# Mutations in a nanobody against 5-hydroxyisourate hydrolase

Target, 5-hydroxyisourate hydrolase from Bacillales: MSGRLTTHVLDVSQGTPASGMRVQLRRLAADGAWQMLKEIFTNEDGRYHEPLLAGEAMAAGTYELLFDVGEYYRGSAPISFLEWVPVRFHLADPASHYHVPLLVAPGGYSTYRGS

Starting nanobody, numbered sequentially along the chain: EVQLVESGGGLVQPGGSLTLSCAASGFTANPLLVAWYRQAPGKKRELVAGVFGGGNKIYMDSVKGRFTISRDNAKNSVYLQMNSLRAEDTAVYYCAALLGLGGDRFRFYWGQGTLVTVSS

Predicted starting complex, target first:
């Protein structure tokens, strides 16, 4: 079985998973345009129930995850400085597992490649 | 086992200063976040300040310019310098760490808390 792409969102302002956050996945096409591949909302664990990409859908290229942090914090105190948070990354080996999480608060975030 | 032990809380007058310390042990890897949270009576626990694994710092808006978080990796300690204290800063302050557990799993670990009272 080939690789997969997954994400996990933690709301560090509360110390909990970020449930109900909209996340979009897009890929840079050969013509320089971005192609929308998927839109999901995180579940109660701050995840999606299946990989964002798996198997034959895994293709080498430049990808971007967009996390709708601004909407997630709308109506909360404190007001979020962040709007959409883009994480652009290179997927070189379609057989590998790519875990791209987001640790987020209204005033900042951190991301990294997990295992 | 991961242990976080806070110290430095106490009674302080408005406008005063206080330094909180958190002694950490049992980490098997560099934490993804070390942070101070606080909980005032009748309110939800909230992030006060944090340091991500990459060194970037984050502060809640109401404490920016007054509080400074710092980390001493050699001593495995996290500090919160609190200046220009106000009555609304009264709360129990908790040290916390977010650790990766392998794969895509994460866990928050919490100290027992140290009380800060800002009062005349």
């Amino acid at each position: 079985m080939s690789g997969r792409l997954t994400t996990h969102v933690l709301d560090v302002s509360q110390g909990t998973p970020a449930s109900g956050m909209r996340v979009q996945l897009r890929r840079l096409a050969a013509d320089g345009a971005w192609q929308m591949l998927k839109e999901i909302f995180t579940n109660e664990d701050g995840r999606y129930h299946e990989p964002l990409l798996a198997g034959e859908a895994m293709a080498a290229g430049t990808y971007e995850l967009l996390f709708d942090v601004g909407e997630y914090y709308r109506g909360s105190a404190p007001i979020s400085f962040l709007e959409w948070v883009p994480v652009r990354f290179h997927l070189a080996d379609p057989a590998s597992h790519y875990h791209v999480p987001l640790l987020v608060a209204p005033g900042g975030y951190s991301t990294y490649r997990g295992s | 086992e991961v242990q976080l032990v806070e110290s430095g809380g106490g009674l302080v007058q408005p406008g005063g200063s206080l330094t909180l310390s958190c002694a950490a042990s049992g980490f098997t890897a560099n934490p993804l976040l070390v942070a101070w949270y606080r909980q005032a009576p009748g309110k939800k626990r909230e992030l006060v300040a944090g340091v991500f694994g990459g060194g970037n710092k984050i502060y809640m808006d109401s404490v920016k310019g007054r509080f400074t978080i710092s980390r001493d990796n050699a001593k495995n300690s996290v500090y919160l310098q609190m200046n220009s204290l106000r009555a609304e800063d009264t709360a129990v302050y908790y040290c916390a760490a977010l650790l990766g557990l392998g794969g895509d799993r994460f866990r928050f670990y919490w100290g027992q808390g140290t009380l800060v009272t800002v009062s005349s």

All structures and binding effects described here are computational predictions, and none has been measured experimentally.

## Contacts of the three CDR loops

Design 1 carries L32T in CDR1 and F108L in CDR3, and binding under these mutations is predicted to be preserved. Thr32 keeps the leucine's contact with target Tyr112, and Leu108 takes over from phenylalanine against target Gly15, so both sites appear to tolerate these smaller side chains. The starting nanobody remains the baseline, the best design so far, from which each new design is made.

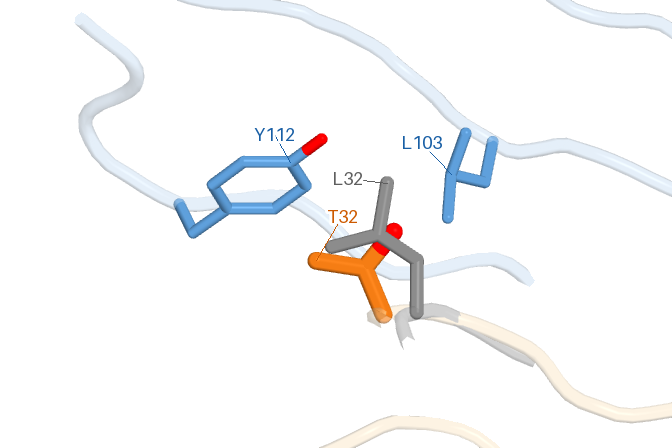
L32T beside target Leu103 and Tyr112, with the old side chain in gray, the new one in orange and target residues in blue. Each close-up shows one of several predicted models, with close polar atoms joined by dashes; the text goes by what most predictions agree on, which may be fewer bonds.

In design 2, the predicted effect of F52L in CDR2 is to reduce binding greatly. Phe52 spans target Val12, Leu103, Tyr109 and Ser110, whereas Leu52 reaches only Ser110. Hydrophobicity alone seems insufficient on a patch suited to a broad ring, and Phe52 stays.

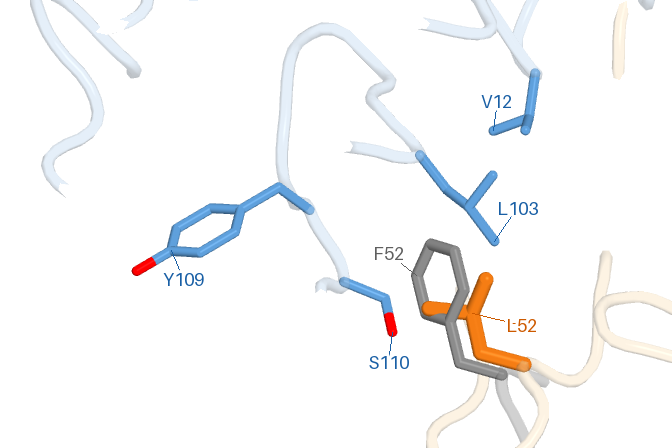
F52L with target Val12, Leu103, Tyr109 and Ser110.

When I58V is introduced into CDR2 in design 3, predicted binding is essentially unchanged. Ile58 rests on target Gly107 and Gly108, which the shorter valine only grazes. The extra methyl group apparently contributes little, and the baseline stands.

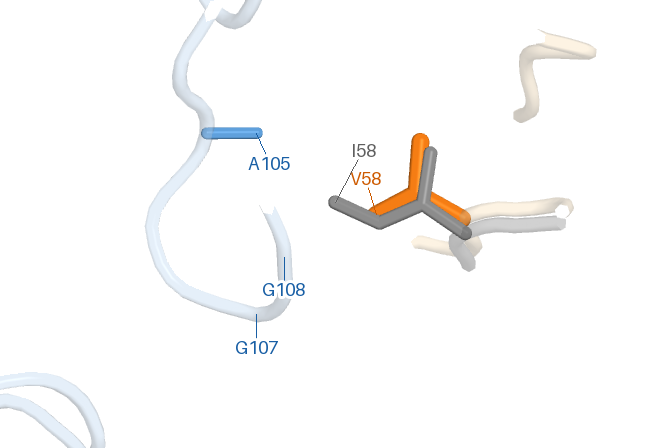
I58V near target Ala105, Gly107 and Gly108.

As a variant of the baseline, design 4, with L32I and F106S, is predicted to be a weaker binder and is set aside. In CDR3, Phe106 lies against target His8 and Leu10, which serine scarcely reaches. Ile32 keeps target Tyr112 and adds Leu103, while binder Phe52 loses target Val12 and Tyr109. Removal of the ring is a plausible cause, although neither mutation is tested alone.

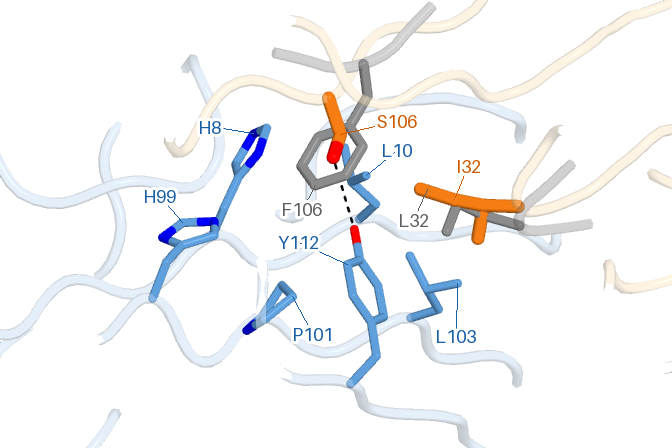
F106S and L32I among target residues including His8, Leu10, Leu103 and Tyr112.

## CDR3 and the CDR2 edge

Design 5 combines N56Q, D104N, F106W and Y108F's reverse, F108Y, and binding is predicted to improve. Trp106 retains target His8 and Leu10, extends to Pro101 and Leu103, and hydrogen-bonds to Tyr112, as a larger ring bearing an NH group can. Tyr108 adds target Leu10 to the Gly15 contact. Asn104 gives up the aspartate's salt bridge with target Arg47 but keeps a backbone hydrogen bond to it and packing against His99. Position 56 makes no lasting contact in either form. Wider aromatic coverage may help, but the gain belongs to the set, and all four mutations enter the baseline.

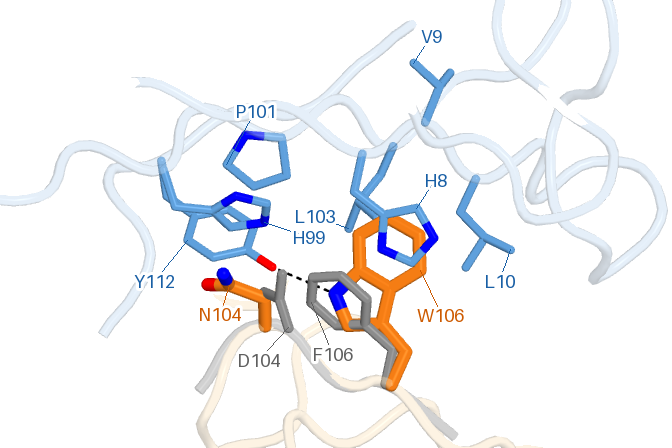
F106W and D104N with target residues including His8, Leu10, His99, Pro101, Leu103 and Tyr112.

In design 6, I58Q reduces predicted binding relative to the new baseline and is not kept. Glutamine exchanges packing on target Gly108 for a hydrogen bond to its backbone. That bond may not repay the cost of stripping water from the amide.

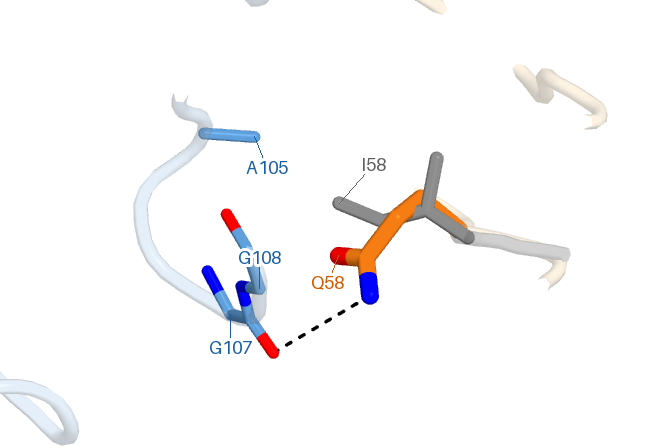
I58Q beside target Ala105, Gly107 and Gly108.

When L33M, F52R, N104I and Y108D are introduced in design 7, predicted binding is severely weakened. In the baseline, Leu33 and Phe52 cover target Val12, Asn104 meets target Arg47 and His99, and Tyr108 lies on target Leu10 and Gly15. The variant cannot be placed reliably, so its contacts are unknown. Putting charges on largely nonpolar patches is one possible cause, and none of the mutations is retained.

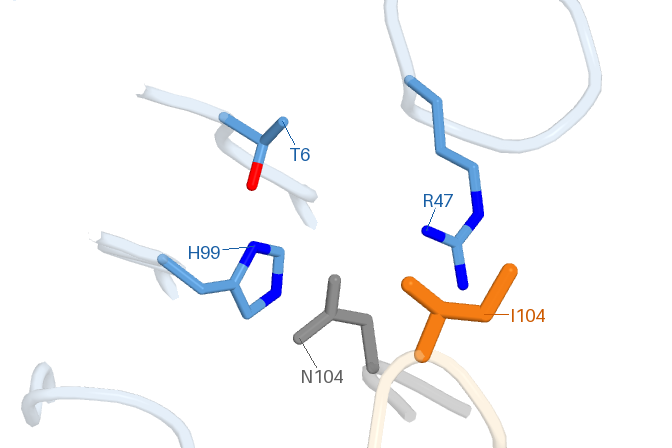
N104I, with the variant laid onto the earlier design's pose, near target Thr6, Arg47 and His99.

Design 8, carrying L32G, L98Y, N104Q and W106Y, is predicted to be a far weaker binder and is discarded. The nanobody shifts on the target, and neither Gln104 nor Tyr106 holds the contacts of the residue it replaces. Tyr98 keeps target Leu10 but loses Leu103, and Gly32 only brushes target Tyr112. The loss cannot be assigned to a single mutation.

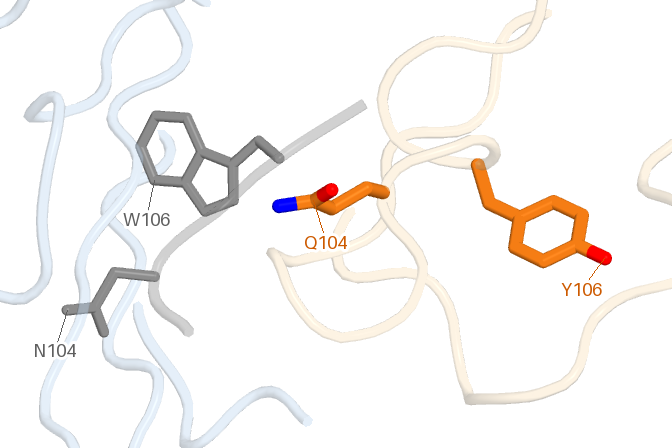
W106Y and N104Q, with the old binder laid onto the new pose and no target residue close enough to draw.

Binding under L101I, a CDR3 mutation made in design 9, is predicted to be improved. Neither leucine nor isoleucine touches the target steadily here, although binder Asn104 gains packing against target Ser115. Direct contacts at position 101 do not explain the result; the β-branched side chain may favor a useful loop conformation. Ile101 joins the baseline.

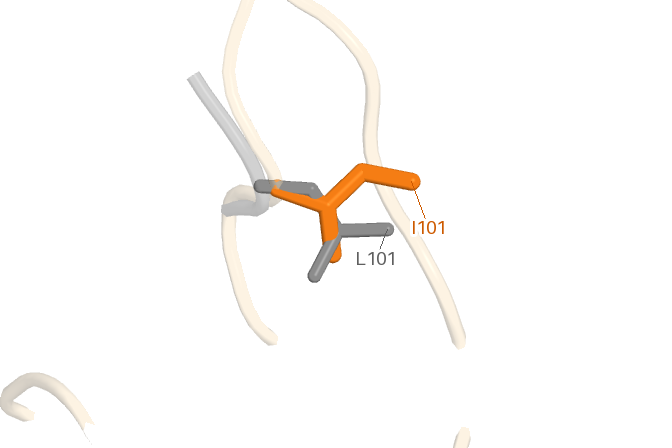
L101I, with no target residue close enough to draw.

## CDR1 and the contacts near the target's C-terminus

In design 10, the combined effect of L32H, L33I, L98I and N104G is a large reduction in predicted binding. His32 adds a hydrogen bond to target Tyr112 and Ile33 still meets target Val12, but Ile98 loses target Leu103. Gly104 makes backbone hydrogen bonds to target His8 and His99 in place of the asparagine's bonds to Arg47 and the Ser115 backbone. The new polar contacts apparently fail to compensate, and the baseline is unchanged.

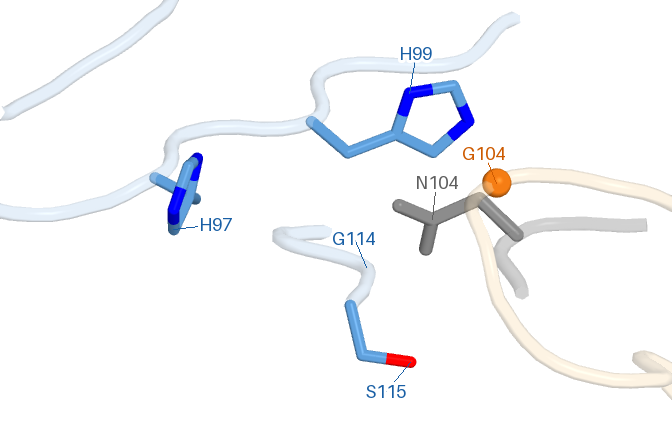
N104G near target His97, His99, Gly114 and Ser115.

When N104D and Y108F restore two starting residues in design 11, predicted binding is weakened. Phe108 contacts target Leu10 and Gly15 just as tyrosine does. Asp104 keeps target Arg47 and His99 but loses both packing and hydrogen bonding with Ser115. This points to position 104 without isolating it, and Asn104 and Tyr108 both stay.

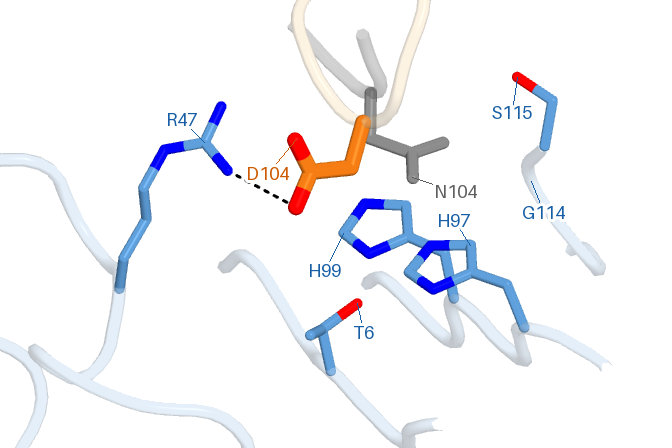
N104D with target residues including Arg47, His99 and Ser115.

As a variant of the baseline, L32D (design 12) is a weaker predicted binder and is dropped. Aspartate replaces packing against target Tyr112 with a hydrogen bond. Elsewhere, binder Trp106 loses target Val9, binder Tyr108 loses target Leu10, and binder Arg105 approaches the like-charged target Arg47. A carboxylate seems a poor substitute for packing on the tyrosine.

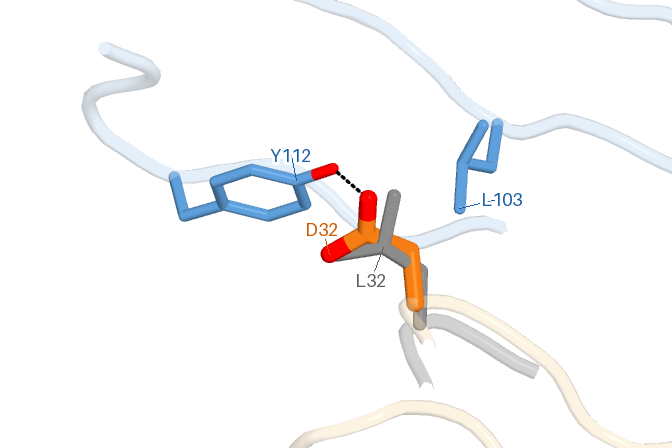
L32D beside target Leu103 and Tyr112.

## Around target Val12 and Leu103

Design 13 pairs I58V with G100A in CDR3, and binding is predicted to be improved. Val58 keeps target Gly108 but not Gly107, and position 100 has no stable contact before or after. Binder Leu32 gains target Leu103, and framework Leu47 gains target Val12. Because I58V alone is neutral in an earlier background, stiffening of CDR3 by alanine is a plausible but unproven explanation. Both mutations are carried forward.

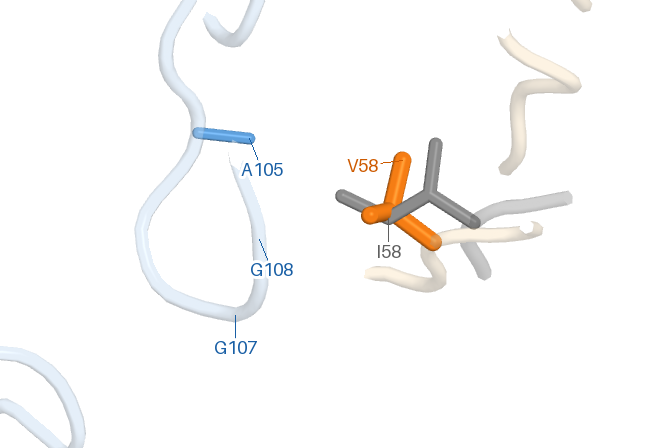
I58V with target Ala105, Gly107 and Gly108.

In design 14, L33H in CDR1 sharply reduces predicted binding. Histidine still lies against target Val12, but binder Leu32, Leu47 and Val58 lose their respective contacts with target Leu103, Val12 and Gly108. A rigid, polar ring may fit this aliphatic site poorly and disturb the wider interface. Leu33 is retained.

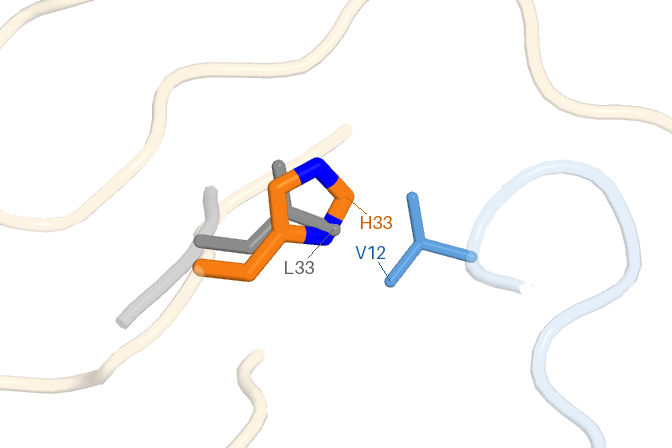
L33H beside target Val12.

When L32V, L33R, F52G and N104M are introduced in design 15, predicted binding is greatly weakened, and the baseline stands. No trustworthy model of the complex emerges, so only the old contacts can be read. The mutations remove the Phe52 ring, put a charge where Leu33 meets target Val12, shorten the side chain on target Tyr112 and delete the amide near target Ser115. Any of these could contribute.

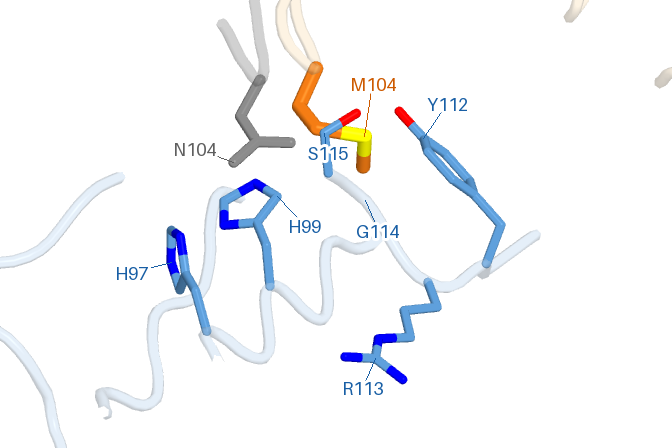
N104M, with the variant laid onto the earlier design's pose, near target residues including His99, Tyr112 and Ser115.

## The loops facing target Arg47, Leu10 and Tyr112

Design 16, with N104Q and R105Y, is predicted to be a weaker binder and is not adopted. Tyr105 packs against target Arg47, which Arg105 hardly touches. Gln104 retains target Arg47 and His99 but loses the hydrogen bond to Ser115, whose backbone now bonds to that of binder Gly103. The longer amide may be poorly positioned, although the tyrosine could also be responsible.

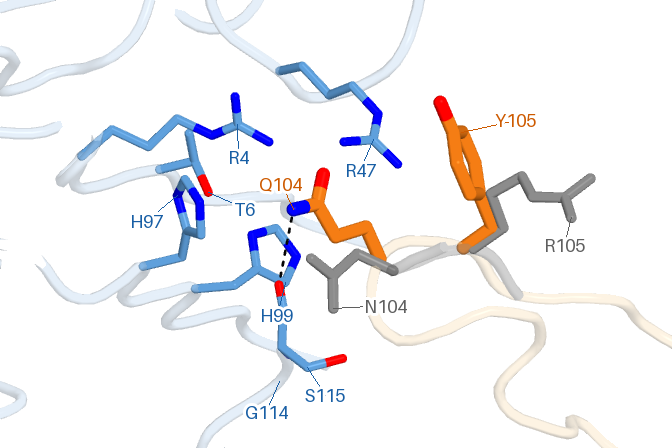
N104Q and R105Y with target residues including Arg47, His99 and Ser115.

Binding under L98Y alone, in design 17, is predicted to be strongly impaired. Like leucine, Tyr98 contacts target Leu10 and Leu103. However, binder Leu32 loses target Leu103, binder Val58 loses target Gly108, and binder Asn104 loses its bond to target Ser115. The bulkier ring may act as a wedge between the proteins, and Leu98 stays.

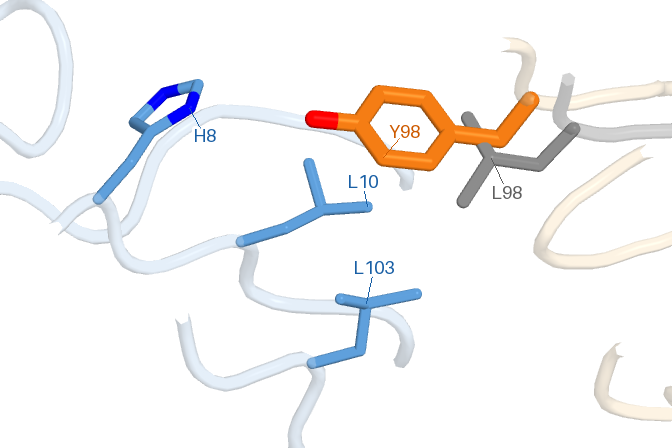
L98Y with target His8, Leu10 and Leu103.

In design 18, the predicted effect of L32G, L33Y, N104S and R105G is to reduce binding greatly, and they are not kept. The original residues meet target Leu103, Tyr112, Val12, Arg47, His99 and Ser115, but the variant's placement is too uncertain to assign new contacts. Lost packing, crowding at position 33 and added flexibility from the glycines are all possible causes.

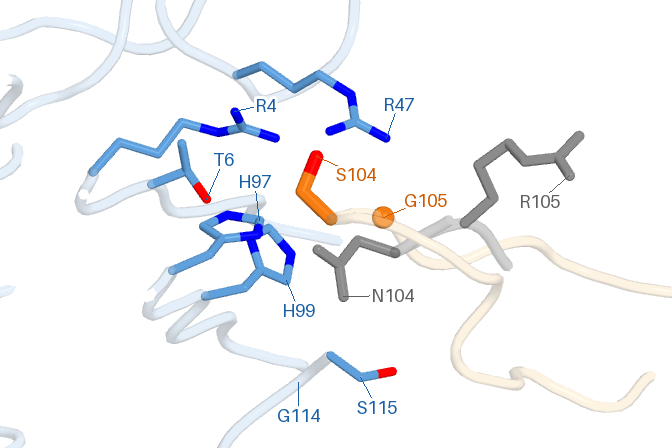
N104S and R105G, with the variant laid onto the earlier design's pose, near target residues including Arg47, His99 and Ser115.

## The whole interface

The best design overall is design 13: EVQLVESGGGLVQPGGSLTLSCAASGFTANPLLVAWYRQAPGKKRELVAGVFGGGQKVYMDSVKGRFTISRDNAKNSVYLQMNSLRAEDTAVYYCAALLAIGGNRWRYYWGQGTLVTVSS

It carries N56Q, I58V, G100A, L101I, D104N, F106W and F108Y. Its predicted binding is far better than that of the starting nanobody, and its interface is modelled with confidence.

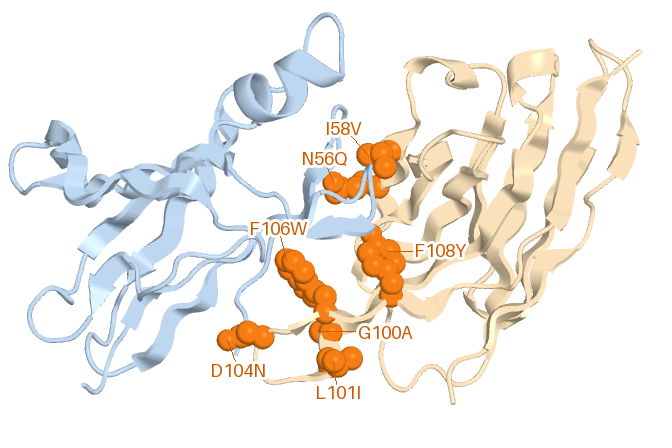
The final complex, with the target in pale blue, the binder in pale orange and side chains that differ from the start as orange spheres.

The predictions favor a closely fitted nonpolar surface over target Leu10, Val12 and Leu103, formed by leucines at binder positions 33 and 98 and phenylalanine at 52. Tryptophan at 106 and tyrosine at 108 extend this surface, although their support comes from combined mutations. Framework Tyr37 and Leu47, never varied, hydrogen-bond to the backbone of target Val12 and Ser13.

At binder position 104, the favored designs have asparagine, which links target Arg47, His99 and Ser115, though this position is never changed alone. Modest, uncharged side chains suit the edges: leucine or threonine at 32, and isoleucine or valine at 58. CDR3 residues without steady contacts also matter, as Ile101 and possibly Ala100 show.

The predictions disfavor shrinking Phe52 to leucine, putting histidine at 33 or tyrosine at 98, and trading packing for a hydrogen bond at 32 or 58. Keeping a local contact is not enough when a new side chain unsettles the packing around it.